# Side-chain swaps in a minibinder against NAD(P)H dehydrogenase (quinone)

The starting design was an 84-residue minibinder modelled with its first strand paired along a strand of the target, NAD(P)H dehydrogenase (quinone) from Pentapetalae, and its first helix against a neighbouring helical surface. All structures and effects on binding were computational judgements of a predicted interface, and none was measured.

Target sequence: MLAIETESYVLYYSMYGHVEKLAQEIKKGAASVEGVDGFVFGFPRRFGIMPAQFKAFLDSTEGLWRTQQLAGKHAEIFYSTGSQGGGQETTALTAITQLVHHGMIFVPIGYTFGAGIFEMENVKSGSPYGAETYAGDGSRQPSQLELDQAFNQGKYLASITKKLKNEQAL

Starting design: PPPPGGRVVLDRRRPPGRRNRRFPFPGPLDDLSDAQIREWGRLYAALILQMTRARESASSHDDYERELDALEAEFRRRAAELAR

This is the structural model for those sequences.
């Protein structure tokens, strides 16, 4: 089998462009490291979970589950929110169950984005689960700090999957 | 104003110097029946499976790119049929 360069898959549901802007930065971060082989799932938060429409769409990918095609693949999540309170962790944890049933390996970003985790002066979004942007009533655009965290998320996923792929090749 | 319908996009990032490919869902999920949503989900699942198999079986980057061209063309045809 030819060793073909790795690819990242960013599957996202975007209503107002916020999730799409994060997705583009994640792709740029992943592209900075050769050897990515993983999935990044993006969606807006609705009432502490993903939107019902995105959940229904993901449920319809049953064929991948039946054939175990996602098992062992790395996955990250990212999302937009309308508020800073309520549902931060529940949104991540309920999305992770989808990954678990596919047998995927969730890759948190943790605190790898150093500057962002110490921001005390401004409204920010994001967490150790994944990149996030605070959309407010939908009019706020992602800040550069939020975009930089998304870039870091893509780069981190690529670095982890590259490292693990190299160990398997030994 | 009412929000636009959400869009599902499968983006695929390639190494530098290779063509990026996007497989956008051609309309808002809010307008689709449950059966239509399931059909679209199956289309993406099939695409992911076929791309994975093509990557695993390709003998060269050029062979892989040719198979991806065919898969992209088929996806766009099937997506247009489902969007009718």
């Amino acid at each position: 089998m030819l060793a073909i360069e790795t690819e990242s898959y960013v599957l996202y549901y975007s209503m107002y462009g916020h999730v799409e802007k994060l997705a583009q930065e994640i792709k740029k971060g992943a592209a900075s490291v050769e050897g990515v082989d993983g999935f990044v799932f993006g969606f807006p938060r609705r009432f502490g979970i993903m939107p019902a429409q995105f959940k229904a769409f993901l449920d319809s990918t049953e064929g991948l589950w039946r054939t175990q095609q996602l098992a062992g693949k790395h996955a990250e999540i990212f999302y937009s929110t309308g508020s800073q309170g309520g549902g931060q962790e529940t949104t991540a944890l309920t999305a992770i169950t989808q990954l678990v049933h596919h047998g995927m390996i969730f890759v948190p970003i943790g605190y790898t984005f150093g500057a962002g985790i110490f921001e005390m002066e401004n409204v920010k979004s994001g967490s150790p689960y994944g990149a996030e942007t605070y959309a407010g009533d939908g009019s706020r655009q992602p800040s550069q700090l939020e975009l930089d965290q998304a870039f870091n998320q893509g780069k981190y996923l690529a670095s982890i999957t590259k490292k693990l792929k190299n160990e398997q090749a030994l | 104003p009412p929000p636009p319908g959400g869009r599902v996009v499968l983006d695929r990032r390639r190494p530098p110097g290779r063509r990026n490919r996007r497989f956008p869902f051609p309309g808002p999920l809010d307008d689709l029946s449950d059966a239509q949503i399931r059909e679209w989900g199956r289309l993406y699942a099939a695409l992911i499976l076929q791309m994975t198999r093509a990557r695993e079986s390709a003998s060269s980057h050029d062979d892989y790119e040719r198979e991806l061209d065919a898969l992209e063309a088929e996806f766009r045809r099937r997506a247009a049929e489902l969007a009718r």

Binder R7, V9, D11 and R13 formed backbone hydrogen bonds with target S14, Y12, V10 and S8, respectively. Binder V8, I37 and Y44 gathered around target F57, while binder A45 and I48 met target L64. Each candidate was compared with the reference, the best design up to that point. Swap positions refer to the binder.

(1) E to S at position 56 was predicted to leave binding about the same. The glutamate, in the first helix, had only grazed target M1, and the serine could not be placed reliably. The starting design remained the reference.

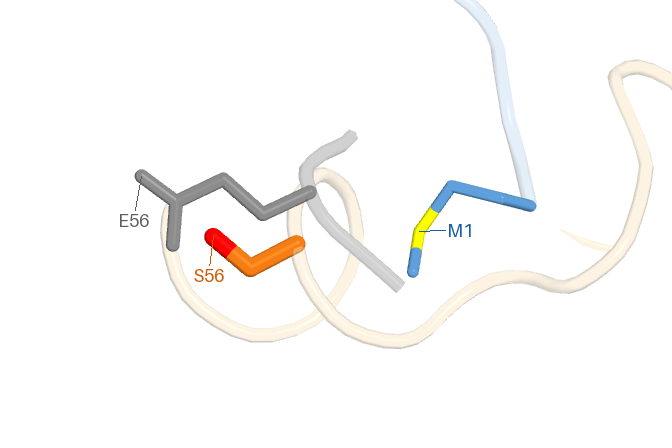
E to S at position 56 near target M1, with the old side chain gray, the new one orange and the target residue blue. Here and below, any dashes link polar atoms that lie close in one sampled model; a bond that most other predictions lack is treated as absent in the text.

(2) R to V at position 13 was predicted to improve binding and was carried forward. The backbone hydrogen bond to target S8 persisted, and where arginine had rested on target A31, valine lay against S8 and A30. Valine favors strand geometry, and its compact nonpolar side chain probably suited these small neighbours. Elsewhere, binder I37 gained contact with target Q53, and binder P4 left target Y16.

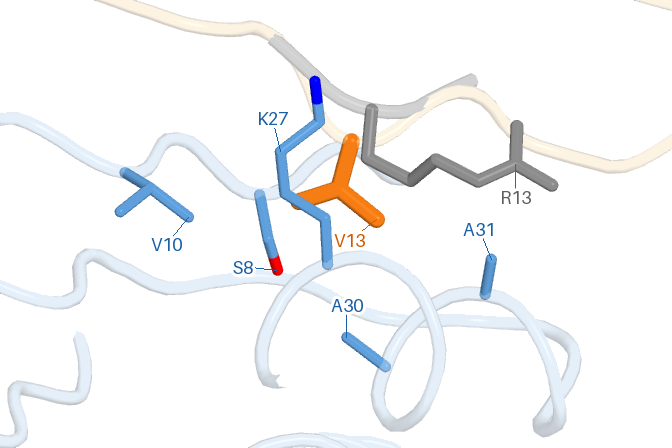
R to V at position 13, with target S8, V10, K27, A30 and A31.

(3) G to A at position 5 made no clear difference to predicted binding and was not kept. Both residues merely brushed target S14 and M15 from a loop, so the added methyl group apparently had little to engage.

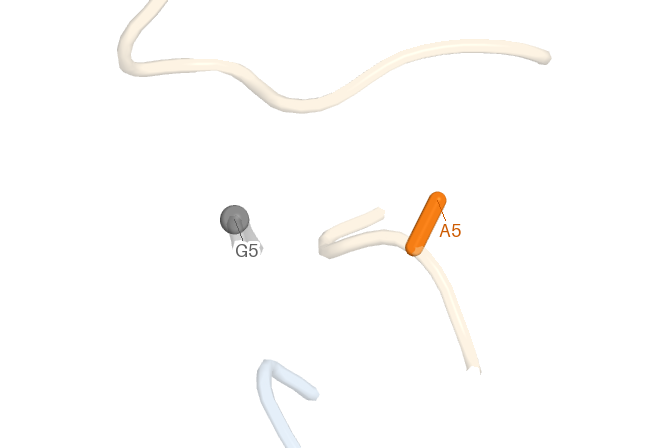
G to A at position 5, with the old binder overlaid on the new pose.

(4) The candidate with H to L at position 61 was predicted to bind much like the reference, which stayed in place. Histidine in the second helix had leaned on target E5, whereas leucine made only glancing contact with target L2 and I4, perhaps too little to reward a more hydrophobic residue.

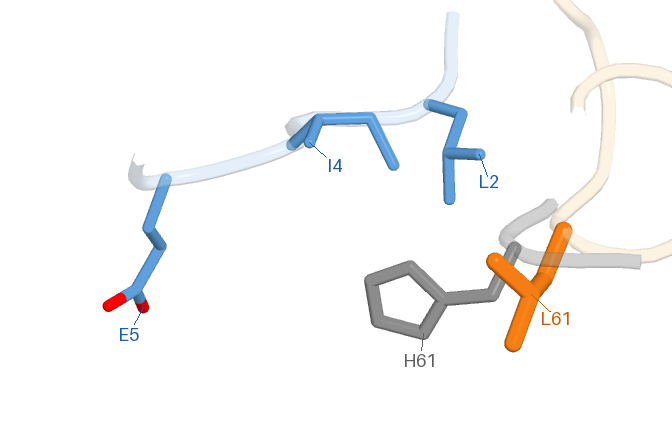
H to L at position 61, with target L2, I4 and E5.

(5) Swapping R to Q at position 38 left predicted binding essentially unchanged, and arginine was retained. Both residues sat against target S60, which suggested that this contact did not need a positive charge.

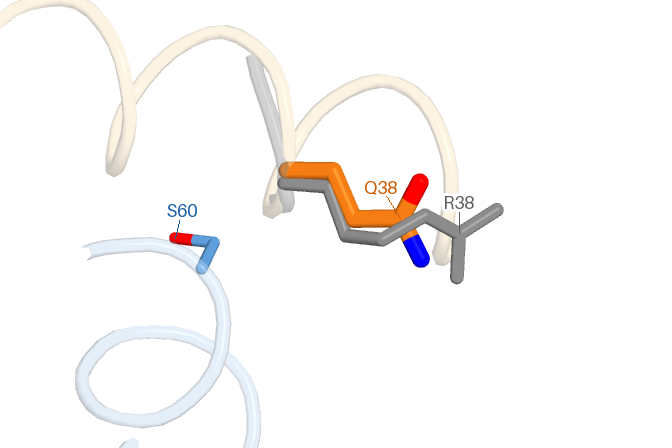
R to Q at position 38, beside target S60.

(6) G to A at position 41 was predicted to be neutral for binding and was set aside. Glycine had skimmed target F57, S60 and T61, and alanine fitted more closely against F57 and S60. Some contacts formed elsewhere too, but binder I37 lost target Q53 and binder A45 lost target T61, so gains and losses may have cancelled.

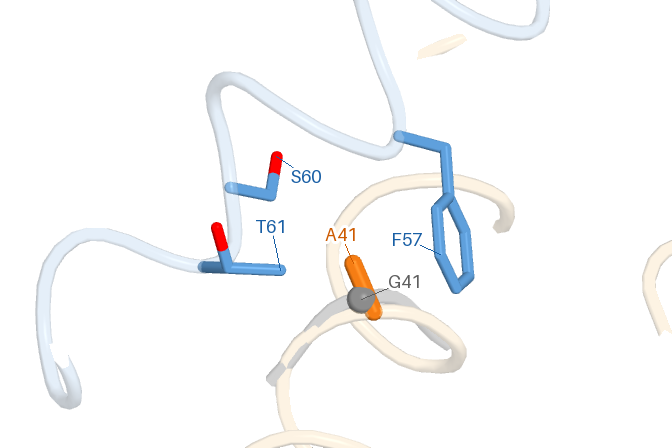
G to A at position 41, with target F57, S60 and T61.

(7) With P to R at position 4, predicted binding held level and the reference stood. Neither residue kept a consistent contact with the target from this loop near the binder's N terminus.

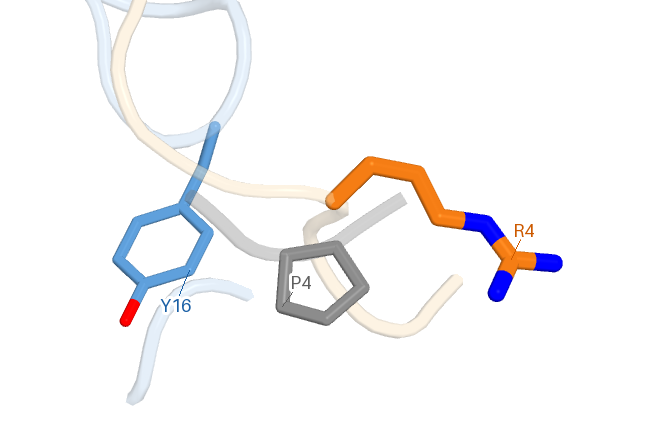
P to R at position 4, near target Y16.

(8) D to N at position 30 was predicted neither to improve nor to impair binding and was dropped. In the reference, aspartate formed hydrogen bonds with target Y13 and Q53, which asparagine touched only lightly. Those bonds may have contributed little, or a salt bridge gained between binder R14 and target E7 may have compensated.

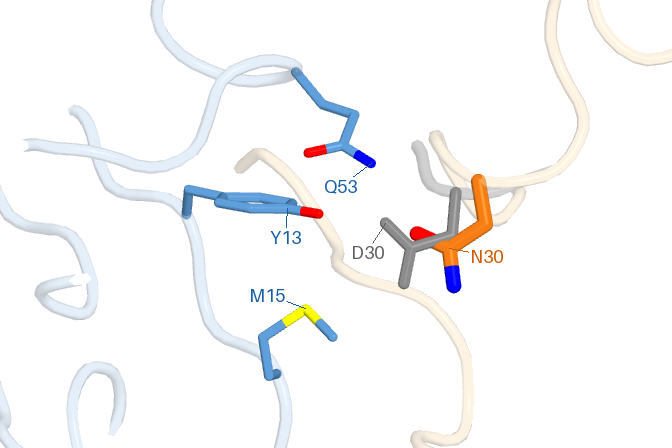
D to N at position 30, with target Y13, M15 and Q53.

(9) P to N at position 15 had no evident effect on predicted binding, so proline stayed. Faint contacts with target E5 and T6 gave way to similarly faint ones with T6, E34 and G35, consistent with a loosely engaged loop position.

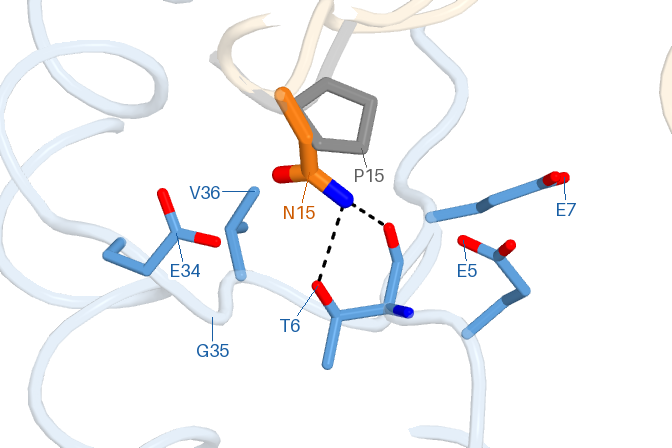
P to N at position 15, with target E5, T6, E7, E34, G35 and V36.

(10) L to E at position 29 was predicted to impair binding and was rejected. Leucine had nestled against target Y13 and Q53, but glutamate found no lasting partner, and binder D30 lost its hydrogen bonds to the same residues. Because candidate 8 had tolerated losing those bonds, the likelier cause was the replacement of nonpolar packing with a charge beside an aromatic ring.

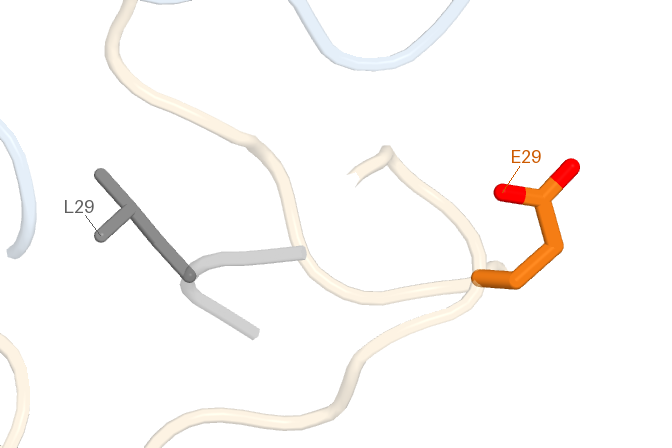
L to E at position 29, with the old binder overlaid on the new pose.

(11) R to H at position 55 gave a candidate predicted to bind about equally well, and it was not adopted. In this reference the arginine lay near the like charge of target K73, whereas histidine rested against target E7. Why relieving that apparent repulsion brought no benefit was unclear from the contacts.

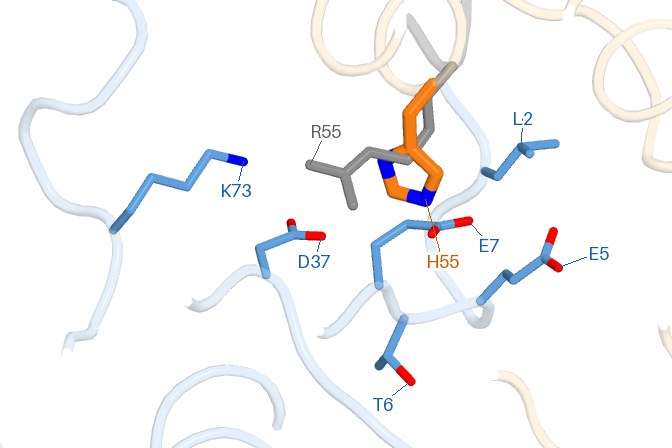
R to H at position 55, with target L2, E5, T6, E7, D37 and K73.

(12) A candidate combining T to R at position 52 with H to A at position 61 was predicted to bind better and became the reference. Threonine had scarcely reached target Q69, while the longer arginine formed a salt bridge with target D37, although it also approached target K73. Alanine gave up the histidine's contact with target E5 and only brushed A3 and I4. Binder R55 was also no longer close to target K73. Better charge pairing was a plausible explanation, but neither swap was tested alone, so neither could be credited.

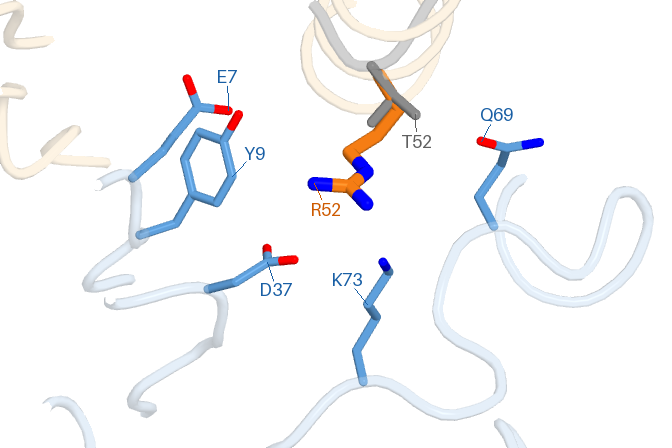
T to R at position 52, with target E7, Y9, D37, Q69 and K73.

(13) Together, G to A at position 41 and R to S at position 55 were predicted to impair binding, and both were discarded. Alanine again met target F57 and S60. Binder R55 had by now formed salt bridges with target E7 and D37, which serine exchanged for slight contact with L2, I4 and E5. The alanine alone had been neutral on an earlier reference, which pointed tentatively to the serine. Unlike the histidine of candidate 11, it may have been too short to engage this acidic patch.

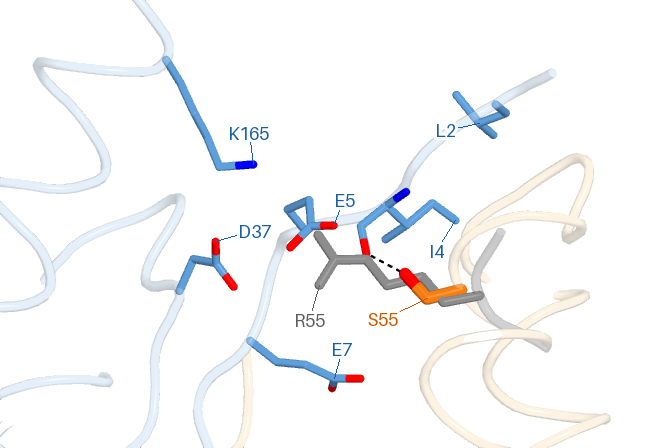
R to S at position 55, with target L2, I4, E5, E7, D37 and K165.

(14) W to Y at position 40 did not appreciably alter predicted binding, and the reference was unchanged. One aromatic side chain replaced another against target F57, with no other change in contacts.

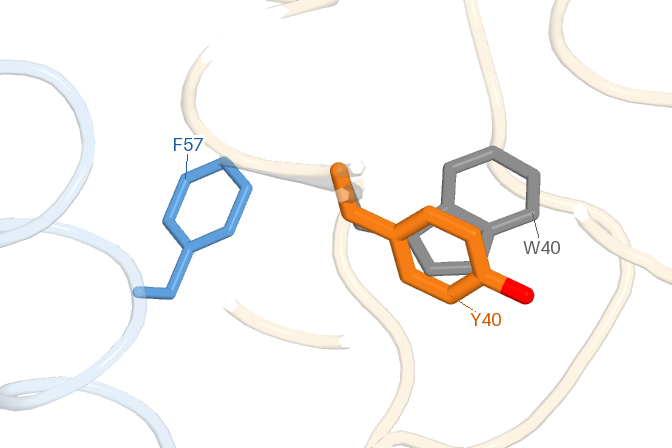
W to Y at position 40, beside target F57.

(15) With R to V at position 12, the design was predicted to bind better, and the swap was kept. Valine preserved the packing against target E7 and Y9 while giving up the arginine's salt bridge to E7, and binder P15 gained contact with target E5. A β-branched residue may have steadied the paired strand enough to outweigh the lost charge pair.

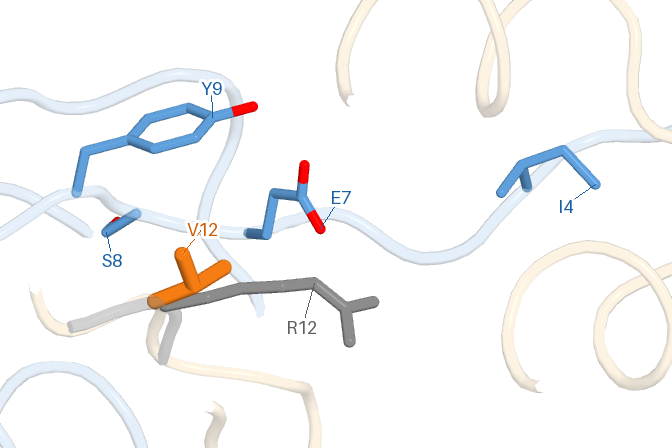
R to V at position 12, with target I4, E7, S8 and Y9.

(16) The candidate carrying V to Y at position 12 was predicted to bind worse, so valine remained. Tyrosine touched target S8 as well as E7 and Y9, and binder R52 gained contacts with target E7 and Q69. However, binder V13 lost target A30 and A31, and binder R14 lost its salt bridge with target E7. The bulky ring probably disturbed the seating of its neighbours.

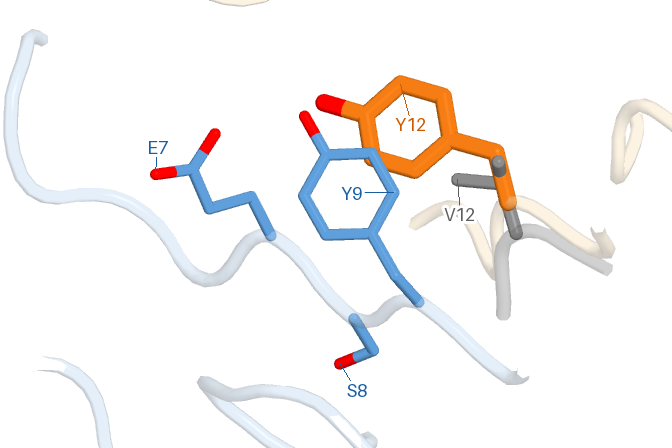
V to Y at position 12, with target E7, S8 and Y9.

(17) W to L at position 40 was predicted to improve binding and was adopted. Tryptophan made only marginal contact with target F57 in this comparison, whereas leucine settled against the ring, and a backbone hydrogen bond appeared between binder R42 and target S60. Both aromatic residues had met F57 in candidate 14, so that contact alone was an unlikely explanation. The smaller leucine may have let the helix sit closer.

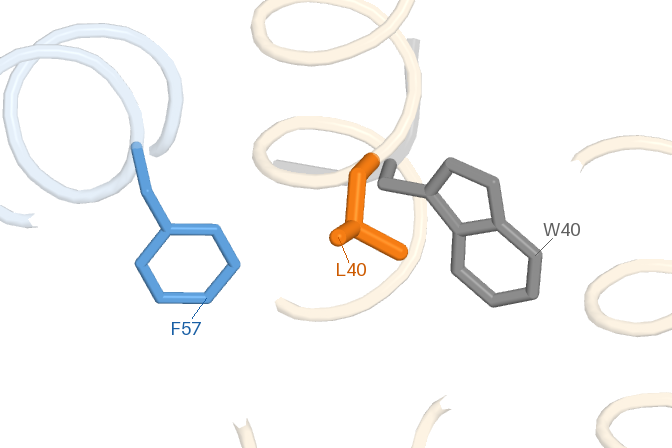
W to L at position 40, beside target F57.

Candidate 17 was the best design overall and was predicted to bind far better than the start, with a confidently modelled interface. It carried R to V at positions 12 and 13, W to L at position 40, T to R at position 52 and H to A at position 61.

Final design: PPPPGGRVVLDVVRPPGRRNRRFPFPGPLDDLSDAQIRELGRLYAALILQMRRARESASSADDYERELDALEAEFRRRAAELAR

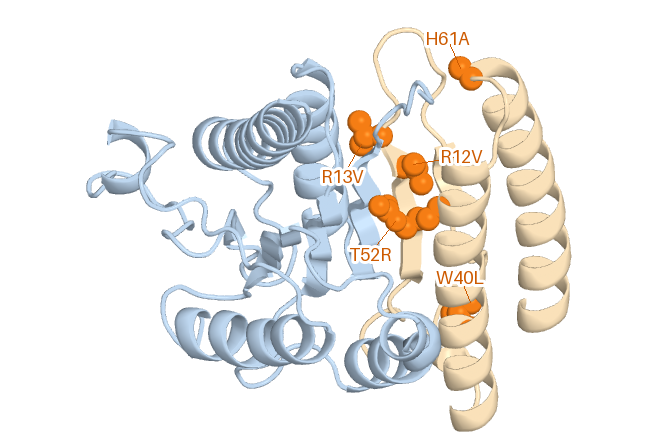
The whole final complex, with the target pale blue, the binder pale orange and side chains that differ from the start as orange spheres.

Against this target, the predictions favored a binder strand paired through the backbone at positions 7, 9, 11 and 13, with compact, β-branched valines at 12 and 13. They also favored nonpolar packing, with leucine at position 29 against target Y13 and leucine at 40 against target F57. Binder V8, I37, Y44, A45 and I48 extended that surface in the model but were never varied. Near target E7 and D37, the preferred design had long, positively charged side chains at positions 52 and 55, although the arginine at 52 was assessed only alongside alanine at 61. Glutamate at position 29, tyrosine at 12 and probably serine at 55 were the residues to avoid, while the single swaps tried at positions 4, 5, 15, 30, 38, 41 and 56 made little predicted difference.